# Substitutions in an antibody against a Flavobacterium TlpA reductase

How does an antibody grip a surface that mixes greasy side chains, exposed backbone and polar groups? Burying hydrocarbon is favorable, but any polar group buried along with it needs a new partner to replace water. The target here is a TlpA family protein disulfide reductase from Flavobacterium, possibly just one domain of it, and the binder is an antibody Fv. All structures and binding outcomes below are computed, not measured.

Target sequence: MFINFWATWCPPCIAEMPSFQNLYANYQDKIIFLFVTTDSFEKANTFMNKENLTLPVYQSITNPPLEMESSTIPATFLIDKQGNIVLAKIGTANWNSDSFRGKLDQLLKK

Starting Fv: VH: QVQLVQSGAEVKKPGSSVKVSCKASGGNFKFFAFSWVRQAPGQGLEWMGGIFHLLQLLNYAQKFQGRVTITADESSAYMELSSLRSEDTAVYYCATADLSGGIKGPQYWGQGTLVTVSS VL: DIQMTQSPSTLSASVGDRVTITCRASQNVYNAVAWYQQKPGKAPNLLIYKSSSLYTGVPSRFSGSGSGTEFTLTISSLQPDDLATYYCQQNYFLNTFGQGTKVEVK

In silico complex, binder last:
Amino acid sequence: MFINFWATWCPPCIAEMPSFQNLYANYQDKIIFLFVTTDSFEKANTFMNKENLTLPVYQSITNPPLEMESSTIPATFLIDKQGNIVLAKIGTANWNSDSFRGKLDQLLKK
Amino acid sequence: QVQLVQSGAEVKKPGSSVKVSCKASGGNFKFFAFSWVRQAPGQGLEWMGGIFHLLQLLNYAQKFQGRVTITADESSAYMELSSLRSEDTAVYYCATADLSGGIKGPQYWGQGTLVTVSS
Amino acid sequence: DIQMTQSPSTLSASVGDRVTITCRASQNVYNAVAWYQQKPGKAPNLLIYKSSSLYTGVPSRFSGSGSGTEFTLTISSLQPDDLATYYCQQNYFLNTFGQGTKVEVK
Repeated sequence: MFINFWATWCPPCIAEMPSFQNLYANYQDKIIFLFVTTDSFEKANTFMNKENLTLPVYQSITNPPLEMESSTIPATFLIDKQGNIVLAKIGTANWNSDSFRGKLDQLLKK
Repeated sequence: QVQLVQSGAEVKKPGSSVKVSCKASGGNFKFFAFSWVRQAPGQGLEWMGGIFHLLQLLNYAQKFQGRVTITADESSAYMELSSLRSEDTAVYYCATADLSGGIKGPQYWGQGTLVTVSS
Repeated sequence: DIQMTQSPSTLSASVGDRVTITCRASQNVYNAVAWYQQKPGKAPNLLIYKSSSLYTGVPSRFSGSGSGTEFTLTISSLQPDDLATYYCQQNYFLNTFGQGTKVEVK
């Protein structure tokens, strides 16, 4: 399970979205993706349509679990089948890099 | 065996609200996401929204934004539709998917709840 | 929003016929398509997920294919029990159902 915390007012979050769109297209049938925002769902969905993005967005109505709390966005977490956090990244990244996709492929073999 | 049992049929007046409940049993629902899908008489299926209860994550079809409220706990989901109109007359289904199993669409469906909005 | 367009709207076939239902997405949804069967007066049932994966307990005469924008559901030998309306659904971006295909047995 892949969880990204973002907002429409967060330039670093927006900057990484093209790499997320490519990652989602390649792994959407293997990994559950959750793009989570405290923005209203309407605002988030309008943003996705305007930017021609098709990331699976969700509105969060409560604080995340303590293990996933961050005062800084973007924040990204990868959760295994047992519910363990196997990756946590604060800040932007290239999510469609060969290095990261190789890491995901190894984790999917487990 | 996973089963979803919904609350009974309701008759409502225009402008009122309805709350439909859905109880899941016969499984472990930790990673289950609930969806609400409606079907007007003689019409097709229409997705309304969903909730992943573990993280309290919501999404809605834009058509229902502002009128629908979806809540859930581990084994139950609830859908409230406000400002009812006659075109809201439909069978309302809850449905669920086990996200840990990698199936994103509904796997298990409730029996449906007929909501009739009469003027 | 991603639109899903099914064809035909109604289909009449004899027992034993090969039946094909087509669904077209308004944009690329990769393999994120499911197929549902709804018998009269009943809730829908999942048949196919990820375009071509057969759900547990579904008869092997049902199969799915396609990727991108065009998808098919095939019933290799129509049975009387297959009288139903069939829906495709994309779940790549939000959720959208097709308008349905009613299958009638001659």

Numbering is sequential along each chain. H: and L: mark the antibody's heavy and light chains, and unprefixed residues belong to the target. Each round alters the incumbent, the best design so far, and its substitutions are kept only if predicted binding improves.

## Round 1

Does H:P106F give better affinity than the incumbent has?

Prediction: No, far poorer affinity. H:P106, in CDR-H3, has no lasting contact with the target, and the variant cannot be placed reliably. Contacts do not explain the loss, though proline's constrained backbone may help shape the loop.

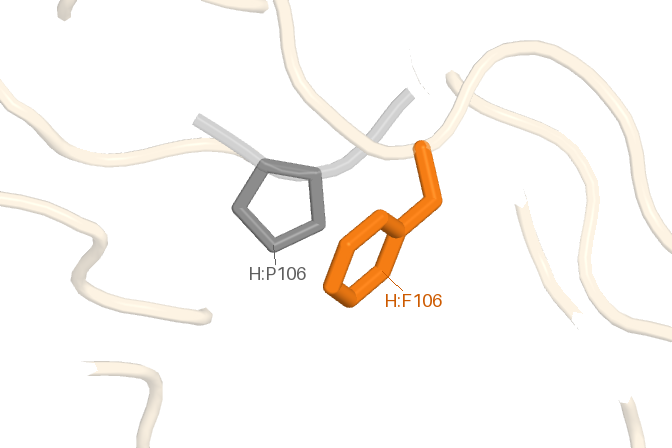
H:P106F, with no target residue near enough to draw; close-ups show old side chains in gray, new ones in orange and target residues in blue. In every panel, a dashed line is a polar contact in that particular model; the text goes by what most predictions agree on, which may be fewer bonds.

## Round 2

Does H:L99F + L:Y92K make the association less stable?

Prediction: Yes, less stable. In CDR-L3, L:Y92 hydrogen-bonds to Q21 and, through backbone, to Y24, while lying against Y24, Q28 and T54. Lysine trades all this for a hydrogen bond to the L55 backbone. H:F99 in CDR-H3 leaves I32 for M1 and L34, and the binder shifts. Losing the tyrosine's network is a plausible cause, but it is not isolated.

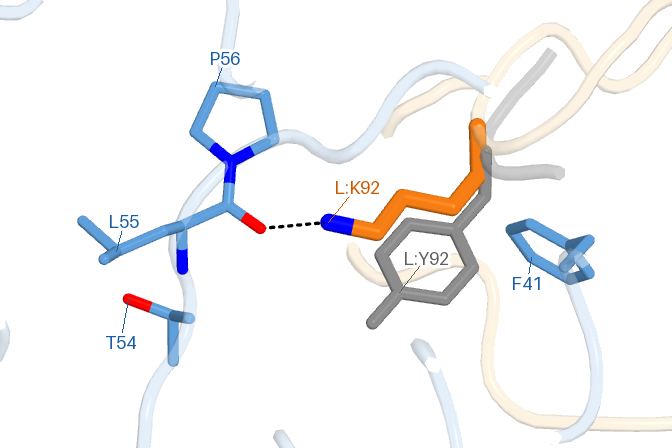
L:Y92K near F41, T54, L55 and P56, with the old binder overlaid on the new pose.

## Round 3

What is the expected effect of H:L58V + L:Y30T on binding?

Prediction: Diminished binding. In CDR-H2, H:L58 touches I61 and pairs backbone to backbone with the strand residue Q59. Here valine touches I61 and T62 without that hydrogen bond. In CDR-L1, L:Y30 rests on helical A25, whereas threonine meets T54. Either change could be responsible.

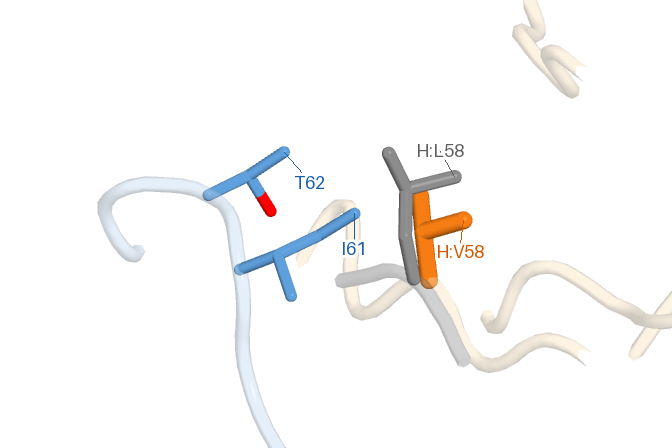
H:L58V beside I61 and T62, with the old binder overlaid on the new pose.

## Round 4

Does H:L99F + L:F93L improve on the incumbent's affinity?

Prediction: No, about equal affinity. H:F99 keeps I32 and adds M1 and L34. In CDR-L3, L:F93 lies against M48, T54 and L55, while leucine meets F41 and V57 instead. A hydrophobic gain at one position may offset a loss at the other. The starting design remains the incumbent.

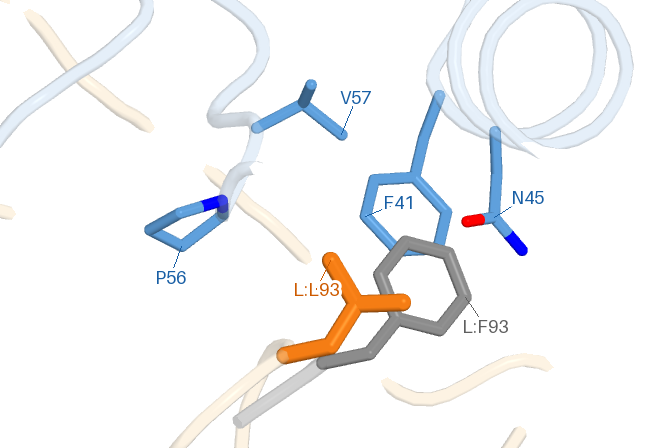
L:F93L near F41, N45, P56 and V57, with the old binder overlaid on the new pose.

## Round 5

Does L:N31R + L:F93L destabilize the complex?

Prediction: Yes, it becomes less stable. L:N31 in CDR-L1 hydrogen-bonds to the loop residues Q28 and D29. Arginine only grazes them, despite its charge being opposite to that of D29, so a short amide may fit better. L:L93 touches only F41, and H:L99 loses I32, leaving the cause shared or uncertain.

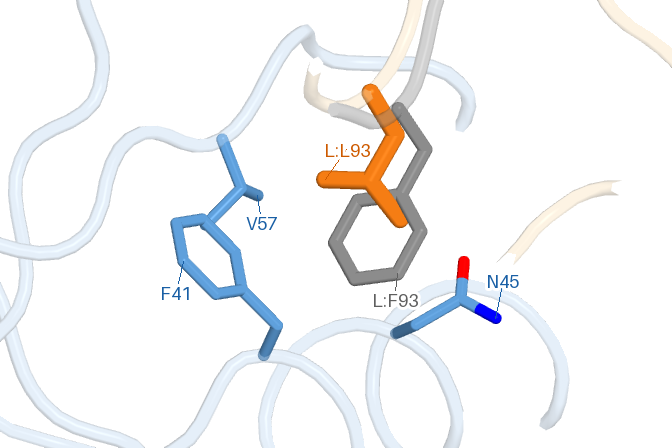
L:F93L near F41, N45 and V57, with the old binder overlaid on the new pose.

## Round 6

How is H:K104N + L:Y30P expected to affect binding?

Prediction: It diminishes binding. From CDR-H3, H:K104 hydrogen-bonds to Y24 and Q28 and lies along I32. Asparagine, probably too short, merely brushes I32. L:P30 also gives up A25 for T54, and new contacts elsewhere evidently do not compensate.

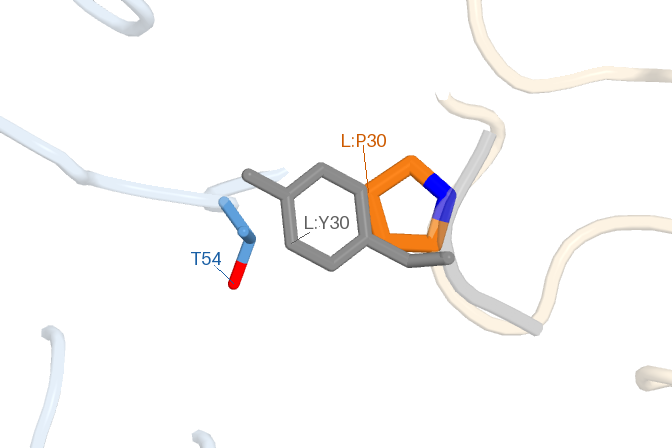
L:Y30P beside T54, with the old binder overlaid on the new pose.

## Round 7

Does H:L58E + L:Y30I give better affinity than the incumbent has?

Prediction: No, poorer affinity. Glutamate touches T62 but loses both I61 and the backbone bond to Q59. A carboxylate is probably a poor neighbor for isoleucine, but L:I30 also abandons A25 for T54, so the effects cannot be separated.

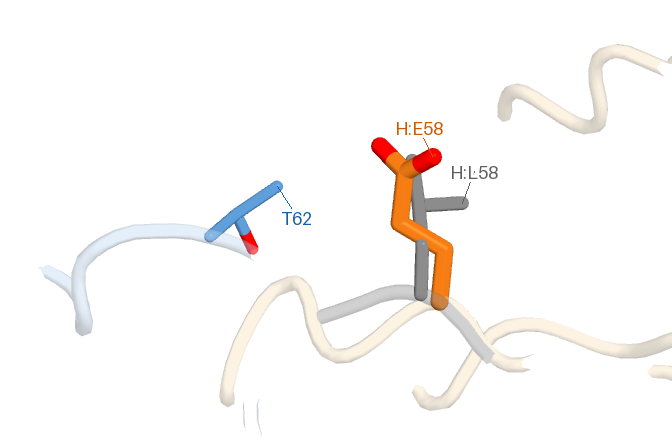
H:L58E beside T62, with the old binder overlaid on the new pose.

## Round 8

Does H:N59F + L:L94I make the association less stable?

Prediction: Yes, much less stable. H:N59 in CDR-H2 sits against F41 and Y58, and L:L94 in CDR-L3 also meets F41. The variant has no trustworthy placement, so its contacts are unknown. A bulky ring and a differently branched side chain might crowd this shared corner.

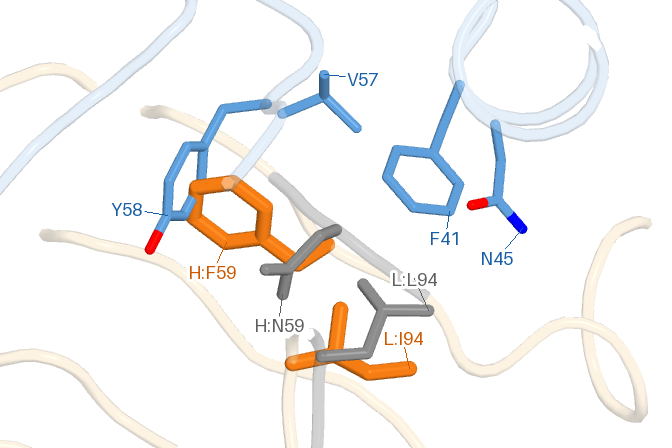
H:N59F + L:L94I near F41, N45, V57 and Y58, with the variant overlaid on the earlier pose.

## Round 9

What is the expected effect of H:L58V alone?

Prediction: Enhanced binding. Valine keeps leucine's backbone bond to Q59 and its contact with I61, and now also nestles against Q59. Beta-branched residues favor extended backbone, which may suit pairing with a target strand. The result points to L:Y30T as the liability in round 3. This variant becomes the incumbent.

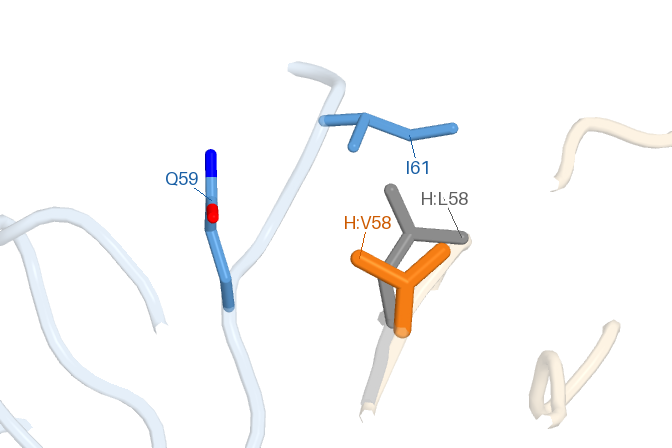
H:L58V beside Q59 and I61.

## Round 10

Does H:N59D + L:Y92F raise affinity above the incumbent's?

Prediction: No, affinity is far poorer. No dependable arrangement of the complex emerges. L:Y92 hydrogen-bonds to Q21 and T54 in the incumbent, and phenylalanine lacks the hydroxyl for such bonds. Aspartate brings a charge to the spot beside F41 and Y58. Either small chemical change could be costly.

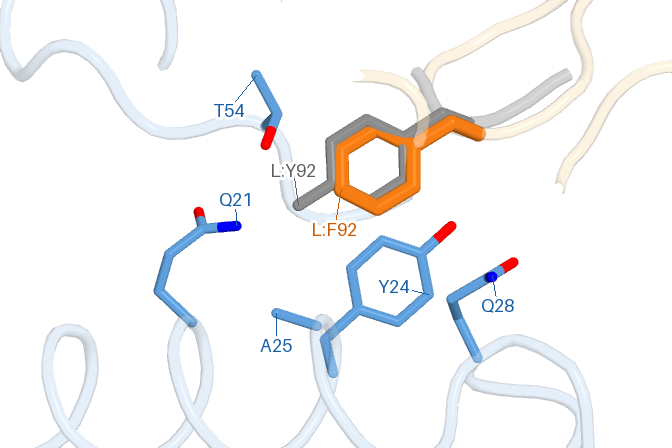
L:Y92F near Q21, Y24, A25, Q28 and T54.

## Round 11

Does L:Y92D destabilize the complex?

Prediction: Yes, it becomes less stable. Aspartate holds on to Y24 through hydrogen bonding and close contact, but misses Q21, Q28 and T54. Nearby, H:K104 loses its bond to Q28 and L:N31 lets go of D29. This lone substitution suggests that tyrosine's reach, ring and hydroxyl help organize the whole patch.

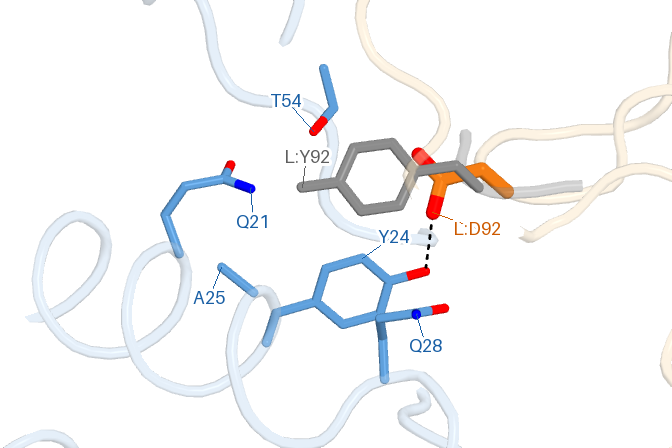
L:Y92D near Q21, Y24, A25, Q28 and T54.

## Round 12

What should H:S100Y + L:Y30H do to binding?

Prediction: Diminish it greatly. H:S100 in CDR-H3 scarcely reaches I32, whereas tyrosine contacts I32 and K81. However, L:H30 leaves A25 for T54, and the antibody sits differently on the target. Every replacement of L:Y30 so far has made that switch in a weaker design, which casts suspicion on it without clearing H:S100Y.

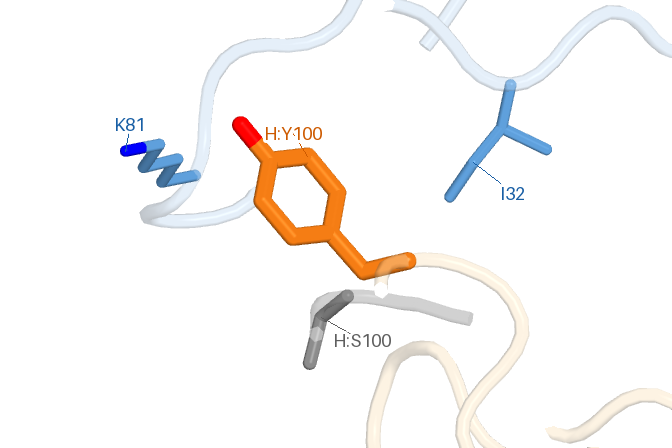
H:S100Y beside I32 and K81.

## Round 13

Does L:A32L + L:K50Y give better affinity than the incumbent has?

Prediction: No, poorer affinity. L:A32 in CDR-L1 only skims Q28, while leucine presses against Q28 and D29. In CDR-L2, tyrosine still touches D29 but lacks lysine's hydrogen bond to its backbone, as well as the complementary charge. H:K104 and L:Y92 both lose Q28. Added bulk seems a poor exchange for polar partners at this loop.

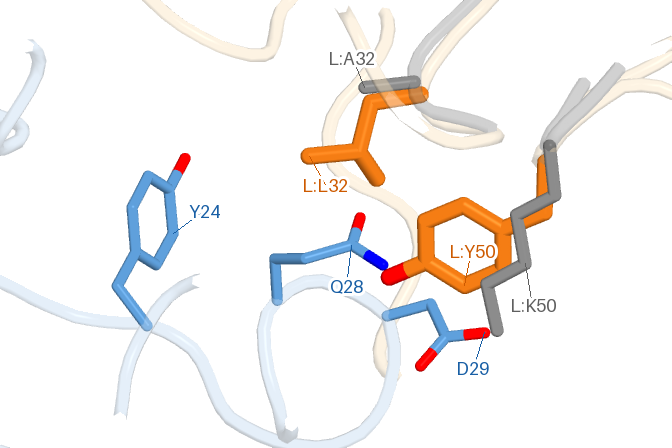
L:A32L + L:K50Y near Y24, Q28 and D29.

## Round 14

Does L:F93L alone make the association less stable?

Prediction: Yes, less stable. Phenylalanine spans M48, T54 and L55, while leucine touches T54 and P56. The framework residue H:Q65 also loses E42. A broad ring probably covers this surface better, which supports the idea that H:L99F offset a cost in round 4.

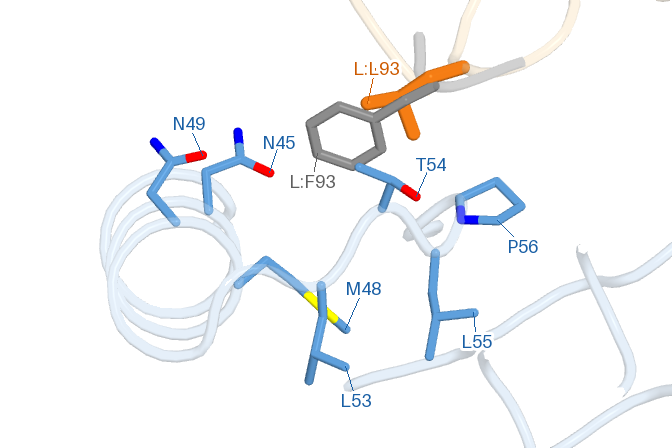
L:F93L near M48, T54, L55 and P56.

## Round 15

What is the expected effect of H:L55F + L:L94Y on binding?

Prediction: Enhanced binding. In CDR-H2, H:L55 touches I3 and P65, and phenylalanine extends across this hydrophobic patch to M1, M68 and I79. L:L94 makes only glancing contact with F41 and N45. Tyrosine lies against N45 and P56 and hydrogen-bonds to N45 and the V57 backbone. Both changes look well matched to their surroundings, though neither is tested alone. Both enter the incumbent.

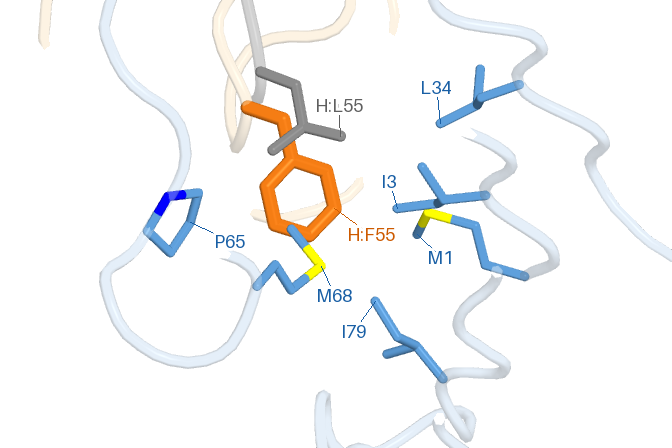
H:L55F among M1, I3, L34, P65, M68 and I79.

## Round 16

Does H:F55Y + H:L57I improve on the incumbent's affinity?

Prediction: No, about equal affinity. Tyrosine covers the same residues as phenylalanine, and its hydroxyl gains no hydrogen bond to the target. H:I57 in CDR-H2 keeps the strand residues L34, V36 and Y58 but loses S60. Neighboring contacts reshuffle, apparently without net benefit, and the incumbent stands.

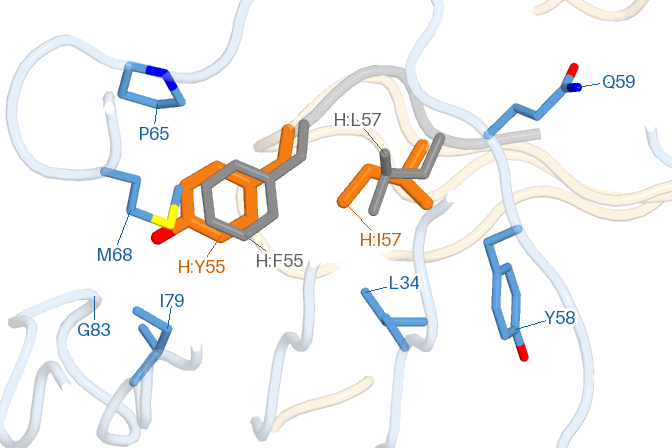
H:F55Y + H:L57I near L34, Y58, P65, M68 and I79.

## Round 17

Does H:S100W + L:F93Y destabilize the complex?

Prediction: No, it becomes more stable. H:S100 has no persistent target contact, whereas tryptophan spreads over M1, I32, D80 and K81, although H:F55 loses M1. L:Y93 keeps phenylalanine's contacts with T54, L55 and P56. The surface newly covered by the indole is the likelier source of the gain, but the pair is not separated. Both substitutions are kept.

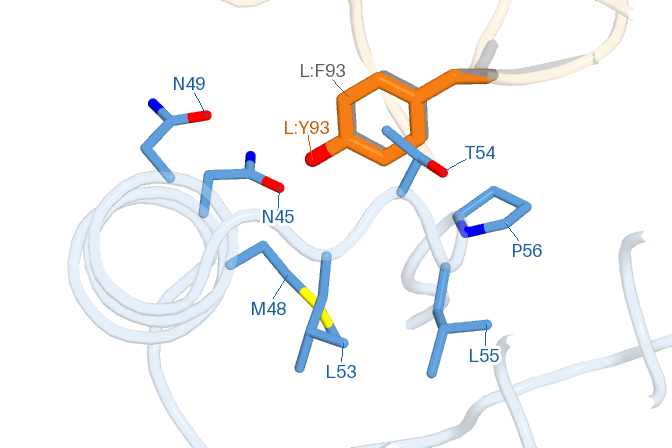
L:F93Y near M48, T54, L55 and P56.

## The resulting design

The best design overall is that of round 17, carrying H:L55F + H:L58V + H:S100W + L:F93Y + L:L94Y. It is predicted to bind far better than the starting Fv, with a confidently modelled interface.

Final Fv: VH: QVQLVQSGAEVKKPGSSVKVSCKASGGNFKFFAFSWVRQAPGQGLEWMGGIFHLFQLVNYAQKFQGRVTITADESSAYMELSSLRSEDTAVYYCATADLWGGIKGPQYWGQGTLVTVSS VL: DIQMTQSPSTLSASVGDRVTITCRASQNVYNAVAWYQQKPGKAPNLLIYKSSSLYTGVPSRFSGSGSGTEFTLTISSLQPDDLATYYCQQNYYYNTFGQGTKVEVK

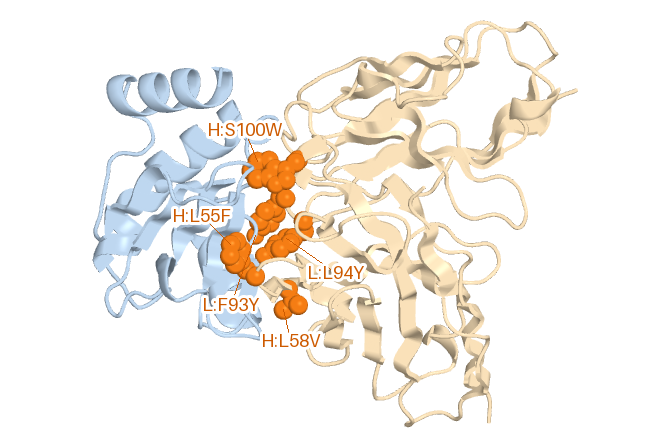
The final complex, with the target in pale blue, the binder in pale orange and side chains that differ from the start as orange spheres.

## What this target wants

On the heavy chain, the predictions favor hydrophobic coverage anchored by backbone pairing. H:F55 covers I3, P65, M68 and I79, H:L57 lies over L34, V36 and Y58, and compact, branched H:V58 pairs with Q59. The favored design also has a large ring, H:W100, over M1, I32, D80 and K81.

On the light chain, they favor aromatic side chains in CDR-L3: L:Y92 bridging Q21, Y24, Q28 and T54, a ring at L:93 over T54 to P56, and L:Y94 bonding to N45 and the V57 backbone. The Q28 and D29 loop appears to want polar partners of suitable length, supplied by L:N31, L:K50 and H:K104.

The predictions argue most directly against aspartate at L:92, leucine at L:93 and phenylalanine at H:106. On evidence from paired substitutions, they also discourage replacing L:Y30 or H:N59, placing a charge at H:58, and trading hydrogen bonds for bulk around Q28 and D29.